User: What is the target?

Reply: It is a protein from Candidatus Shapirobacteria containing an RNA polymerase sigma-70 region 2 domain, and the sequence may cover just one domain.

User: Here is the target: MTISKQIPNNKLQNTISDEEIIKMVVAGDEEKYGKIISRYEKRLKGFIKKLIGNNLEVDDIVEDSLILAYQNLRGFDAKQQFSSWILRIAHNKTVDYIKKKKPKLVGDDEITNYELRMKTKV

And the starting 68-residue minibinder: QSERIRRKIRRLRRALRDIRRRARRGRRDEARLEAQRAYLDARRDGDDPEDVAALARELLIEAIRLLQ

Folding the sequences together gives this model.
């Protein structure tokens, strides 16, 4: 049985919703962001692993994504799903990490400049 | 590997105490960077038990609190 009548990315009906947590955090209750970290840490890790494989950089990107999401919580539009929003941040951070991973001393392999244009629009 | 995990938990708890002490002394940037580094140390192997995950979460919250 794979049909889900529940919203797939939430435990919201029996717990505080993502949107309610975000309201508390924006109002100054920083500790409540721990609930977002707990909800998304593994999901972000799995998502990033699909993009770059299993290595130490995955945890760096998870950390960067959670921090950047916090810093931009005021920009989150509550009409959209928070899950989609934070995964987009993780995608963009993953792209950034891939581009910084190039250790070319000649410094001439900047080829994928098109992904840089996307991270500030979302 | 329960002995490795117990040592890791003790290390992380000490780090959290040191981070909070440094923050109280006004060294917020240093404390934040240490919290971020300790978070990565906590998550390094990826299959840690819930006690380690909880400490990792506390460390990241400290880093976030110190951003402001």
């Amino acid at each position: 049985m794979t049909i889900s009548k529940q919203i797939p990315n939430n435990k919201l009906q029996n717990t505080i919703s993502d949107e309610e947590i975000i309201k508390m955090v924006v109002a100054g209750d920083e500790e409540k962001y721990g609930k977002i970290i707990s909800r998304y840490e593994k999901r972000l890790k799995g998502f990033i692993k699909k993009l770059i494989g299993n290595n130490l950089e995955v945890d760096d990107i998870v950390e960067d994504s959670l921090i950047l999401a916090y810093q931009n919580l005021r920009g989150f539009d509550a009409k959209q799903q928070f899950s989609s929003w934070i995964l987009r941040i993780a995608h963009n951070k993953t792209v950034d990490y891939i581009k910084k991973k190039k250790p070319k001393l000649v410094g001439d392999d900047e080829i994928t400049n098109y992904e840089l244009r996307m991270k500030t629009k979302v | 590997q329960s002995e490795r995990i117990r040592r890791k938990i003790r290390r992380l708890r000490r780090a959290l105490r040191d981070i909070r002490r440094r923050a109280r002394r006004g060294r917020r940037d240093e404390a934040r960077l240490e919290a971020q580094r300790a978070y990565l140390d906590a998550r390094r192997d990826g299959d840690d038990p819930e006690d380690v995950a909880a400490l990792a979460r506390e460390l990241l919250i400290e880093a976030i609190r110190l951003l402001q």

Where is the site?

Reply: The binder's second and third helices lie across target helices, where nonpolar and aromatic Y33, I37, L66, I67 and Y70 are bordered by acidic E30, E31, E41, D59, D60, E63 and D64. All structures and binding outcomes here are computed, not measured.

User: With the starting binder as the baseline, what does Q36H+Y39N+R43Q+R65M do?

Reply: Predicted affinity falls sharply, and the model cannot place the variant reliably. In the baseline, Q36 touches target E63 and I67, Y39 and R43 engage target E41, and R65 pairs with target E30 and E31. Removing both arginines' salt bridges may contribute, but no substitution is isolated.

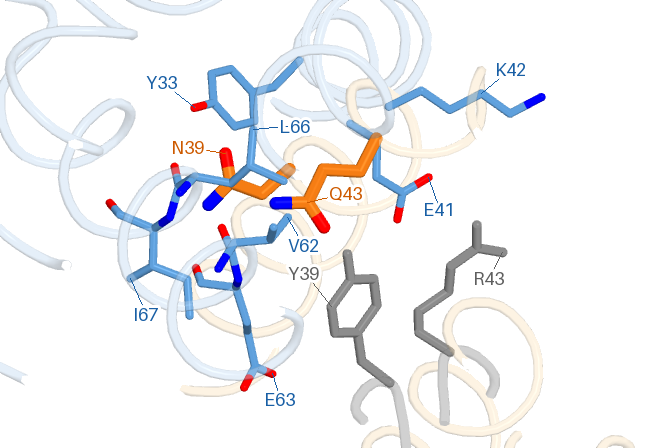
Y39N and R43Q overlaid on the baseline pose near target E41 and E63, with old side chains gray, new ones orange and target residues blue. These views use one predicted model apiece and draw its polar contacts as dashes; the text follows the consensus of the predictions, so the two can differ.

User: What about I61E, in helix 3?

Reply: The predicted effect is strongly negative. I61 rests against target Y33, G34 and I37, whereas glutamate reaches only G34, and binder R65 loses both salt bridges. A carboxylate probably suits neither this nonpolar patch nor the acids nearby.

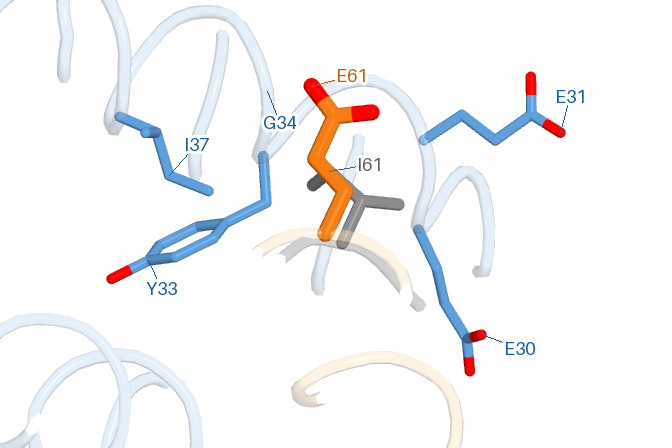
I61E beside target Y33, G34 and I37.

User: And Y39L+R43H+R57S+L67T?

Reply: By the model, it is far less likely to bind, and its placement is uncertain. It gives up both side chains that bond to target E41, and shortens R57, which lay along target G34, I37 and S38, and L67, which met target Q71. Their separate costs are unknown.

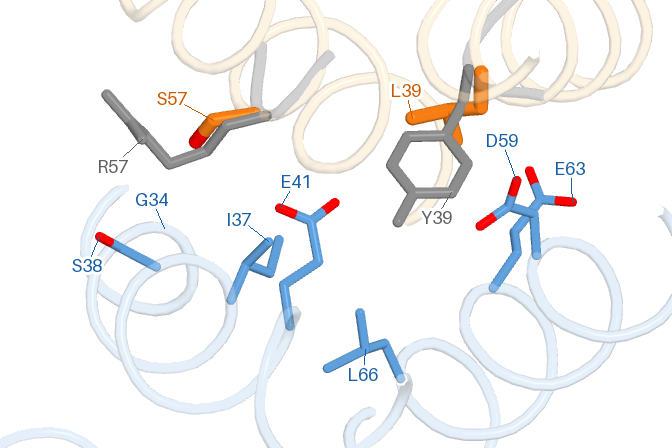
R57S and Y39L overlaid on the baseline pose near target I37, S38 and E41.

User: How does A53G fare?

Reply: Predicted affinity is higher, making this the new baseline. Neither alanine nor glycine at this helix 3 position keeps steady contact with the target, so contacts do not explain the gain.

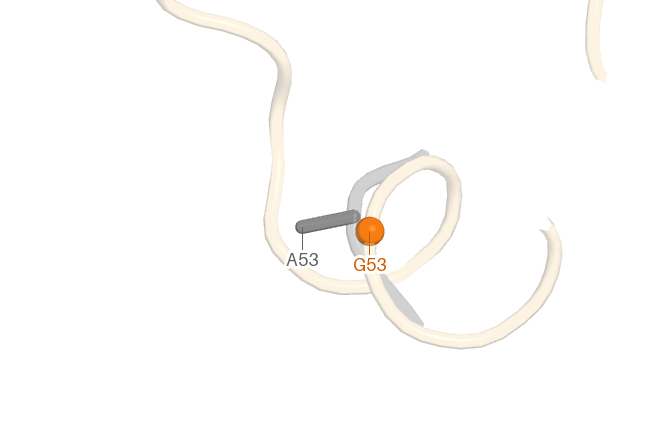
A53G, with no target residue close enough to draw.

User: What happens with L60M+R65I?

Reply: The modelled interface deteriorates badly, with no dependable pose. L60 was nestled against target I37, L66 and I67, and R65 paired with target E30 and E31. Methionine is nonpolar but differently shaped, and isoleucine cannot form salt bridges. Either could matter.

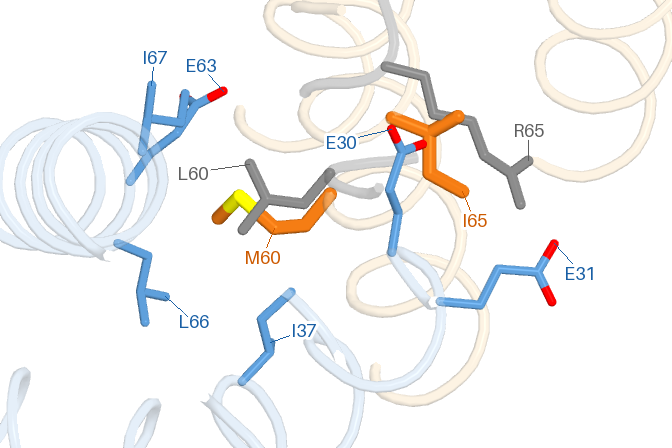
L60M and R65I near target I37, L66, E30 and E31.

User: And R43E alone?

Reply: Predicted affinity is much lower, and no convincing complex emerges. The substitution replaces the helix 2 salt bridge to target E41 with a like charge, so repulsion is a plausible cause.

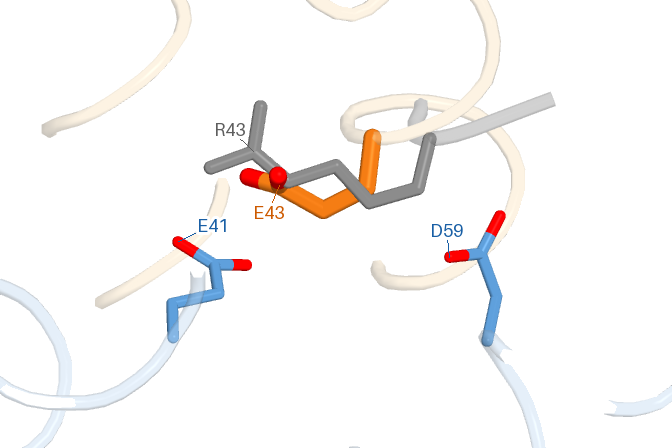
R43E near target E41 and D59.

User: What does I61N+R65L give?

Reply: A large drop in predicted affinity. Asparagine keeps target I37 but loses Y33 and G34, while leucine touches target E30 and E31 without pairing with their charges. Binder L60 and I64 gain contacts, but these apparently cannot offset a polar group on the nonpolar patch and a nonpolar one among acids.

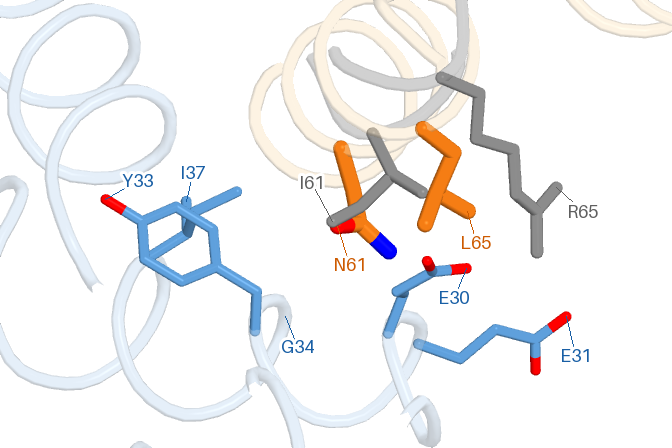
I61N and R65L beside target Y33, I37, E30 and E31.

User: How about R43K+L60I?

Reply: This variant is much less likely to bind, by the model. Lysine retains the bridge to target E41 and adds D59; isoleucine retains target I37, L66 and I67 and adds E63. Elsewhere, binder L40 loses target E63 and binder I61 loses target Y33. The fit may have shifted, though the contacts do not clearly explain so large a loss.

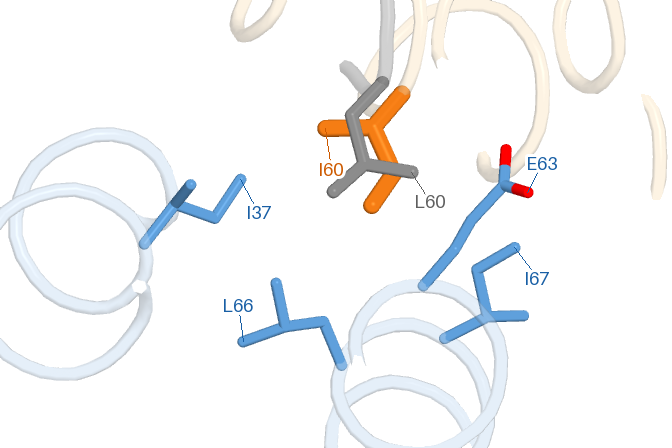
L60I among target I37, E63, L66 and I67.

User: And E58Q+R65K?

Reply: Predicted affinity rises, and both substitutions join the baseline. Lysine keeps the salt bridge to target E31 and still touches E30, though without bridging it. Position 58 has no steady target contact either way, and binder E62 now sits near the like-charged target E31. Removing a negative charge may help against an acidic site, but neither substitution can be credited separately.

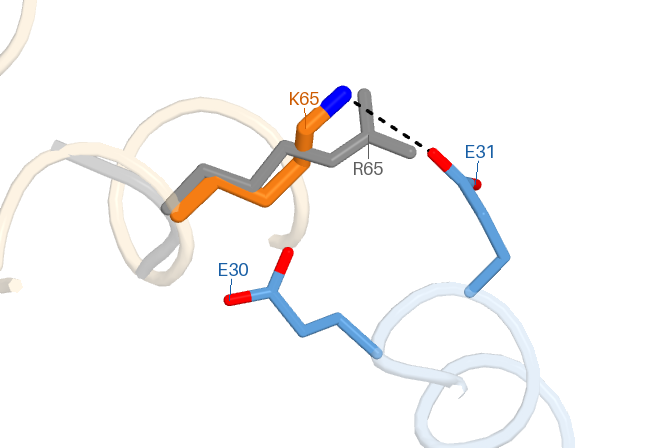
R65K beside target E30 and E31.

User: What does A63R do?

Reply: Its predicted effect is heavily negative. Alanine made no lasting contact, while arginine bridges to target E63 and leans on I67. Binder L60 also gains target E63, but binder Q36 loses target E63 and I67, and binder L40 loses E63. The arginine seems to displace its neighbours at a cost exceeding the new bridge's value.

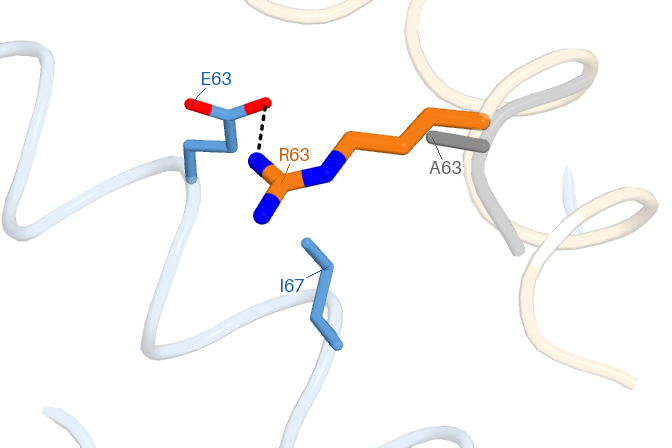
A63R beside target E63 and I67.

User: What about L40F+R43H+I64L+K65F?

Reply: Predicted affinity falls steeply, and the pose is unresolved. L40 lay against target D59, D60 and E63, and I64 against target Y33 and Y70. Both are reshaped, while the cations paired with target E41 and E31 give way to largely uncharged rings, so several causes are possible.

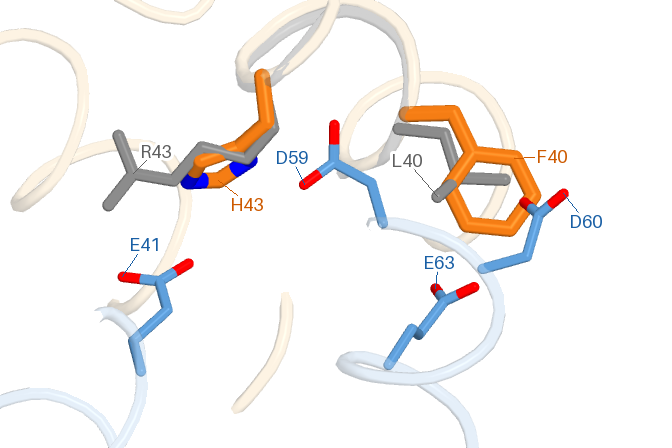
L40F and R43H overlaid on the baseline pose near target E41, D59 and D60.

User: And L40N+L60Q+I64M+Q68K?

Reply: The modelled interface is far worse, with no trustworthy arrangement. Two packing leucines become polar, I64 changes shape beside the target's tyrosines, and Q68, in the terminal loop, is replaced where it hydrogen-bonded to target E30. Lost nonpolar packing is one likely factor.

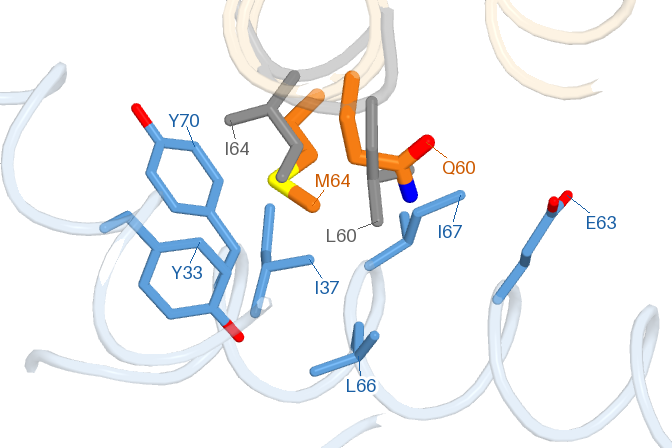
I64M and L60Q near target Y33, I37, L66 and Y70.

User: How does L40Y+R57S+K65H+Q68V compare?

Reply: Predicted affinity is far below the baseline's, and the model settles on no clear complex. Tyrosine adds bulk by target D59 and D60, serine offers less surface to target G34 and I37, histidine is a poor charge partner for target E31, and valine's side chain cannot hydrogen-bond to target E30.

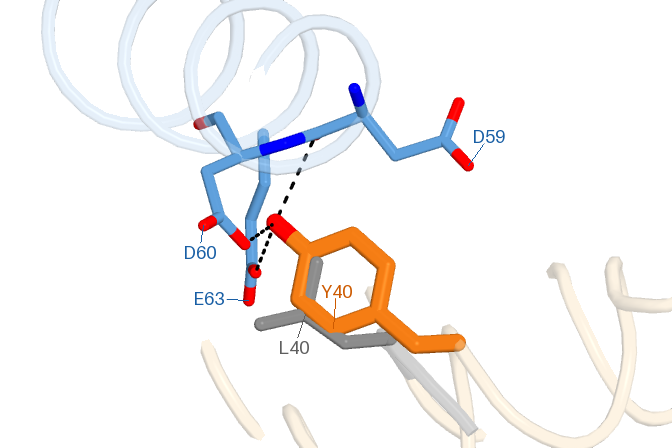
L40Y near target D59, D60 and E63.

User: And L40Y+R43K+L60M+Q68Y?

Reply: The predicted effect is severely negative, and the binder's position is uncertain. Lysine preserves the charge facing target E41, but the leucines facing target D59 and I37 change shape, as does the glutamine bonded to target E30. Crowding is possible, though unconfirmed without a reliable pose.

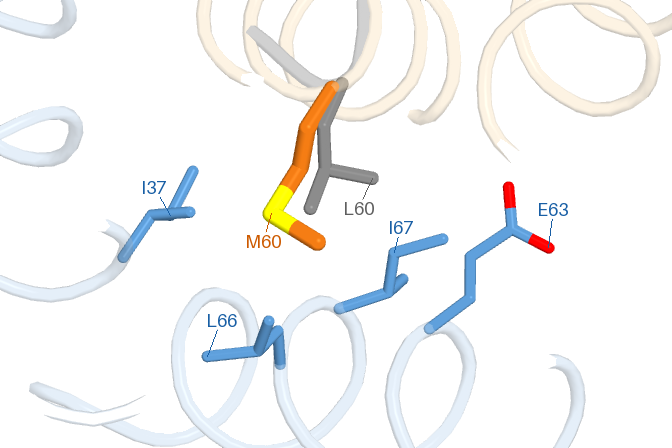
L60M overlaid on the baseline pose near target I37, L66 and I67.

User: What happens with Q36H+R44A+L60V+A63R?

Reply: The modelled interface improves, and this becomes the baseline. H36 hydrogen-bonds to target D60 and E63, where glutamine merely rested on E63 and I67. R63 bridges to target E63 and D64 and touches I67, which binder I64 now reaches too. Valine keeps only target I37, and A44 drops a glancing contact with target D59. Binder L40, I61 and K65 lose target E63, G34 and E30, respectively.

A63R alone was strongly unfavorable, so its context matters. The smaller valine may make room while histidine finds its own partners, but that is an inference.

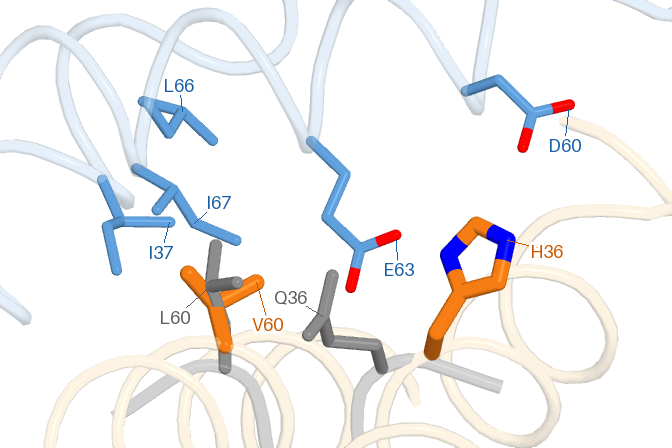
L60V and Q36H beside target I37, D60 and E63.

User: And Y39F+V60A?

Reply: Predicted affinity falls a long way, leaving no credible pose. Y39 hydrogen-bonded to target E41 and lay against D59 and E63; phenylalanine keeps the ring but lacks the hydroxyl. Alanine also trims the side chain that met target I37. Either loss could be responsible.

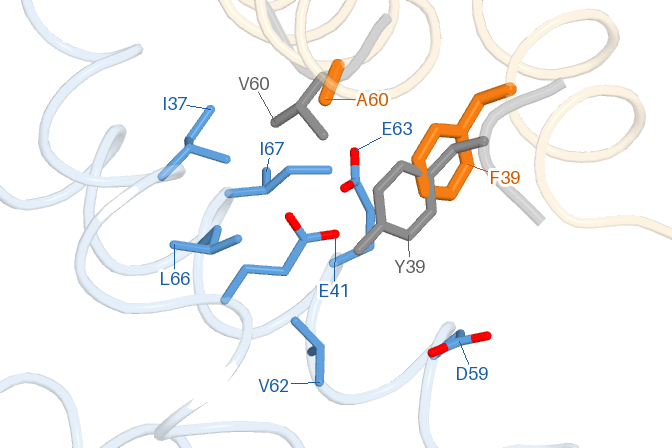
Y39F and V60A near target E41, E63 and I37.

User: Which design is best overall?

Reply: The one carrying Q36H+R44A+A53G+E58Q+L60V+A63R+R65K. Its predicted affinity is far higher than the starting binder's, and its interface is modelled with confidence.

Its sequence is: QSERIRRKIRRLRRALRDIRRRARRGRRDEARLEAHRAYLDARADGDDPEDVGALARQLVIERIKLLQ

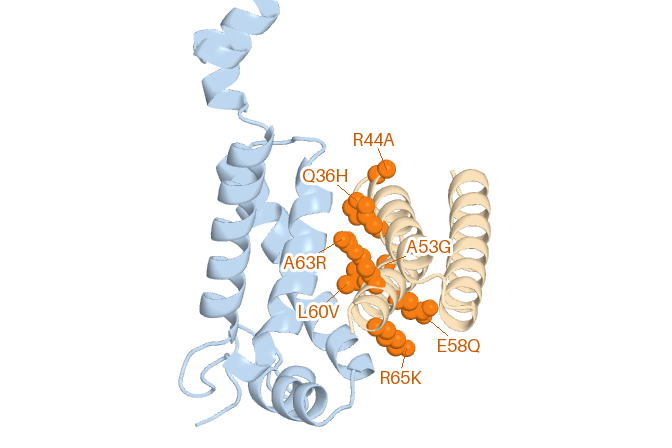
The final complex, with the target pale blue, the binder pale orange and side chains that differ from the start as orange spheres.

User: What does this target want from a binder?

Reply: The predictions favor nonpolar packing bordered by partners for the target's acids. On helix 3, that means V60 against target I37, I64 against target Y33, I67 and Y70, isoleucine kept at 61, and R57 along target I37 and S38. On helix 2, L40 rests against target D59 and D60.

Around these, they favor Y39 and R43 facing target E41, K65 facing target E31, H36 bonding to target D60 and E63, and Q68 bonding to target Y70. R63 pairs with target E63 and D64, but is favored only alongside its accompanying substitutions.

They disfavor acids at binder positions 43 and 61. With less certainty, since these changes came in groups, they also disfavor polar residues at 60 and 61, aromatic rings at 40, and losing the positive charge at 65 or the hydroxyl at 39.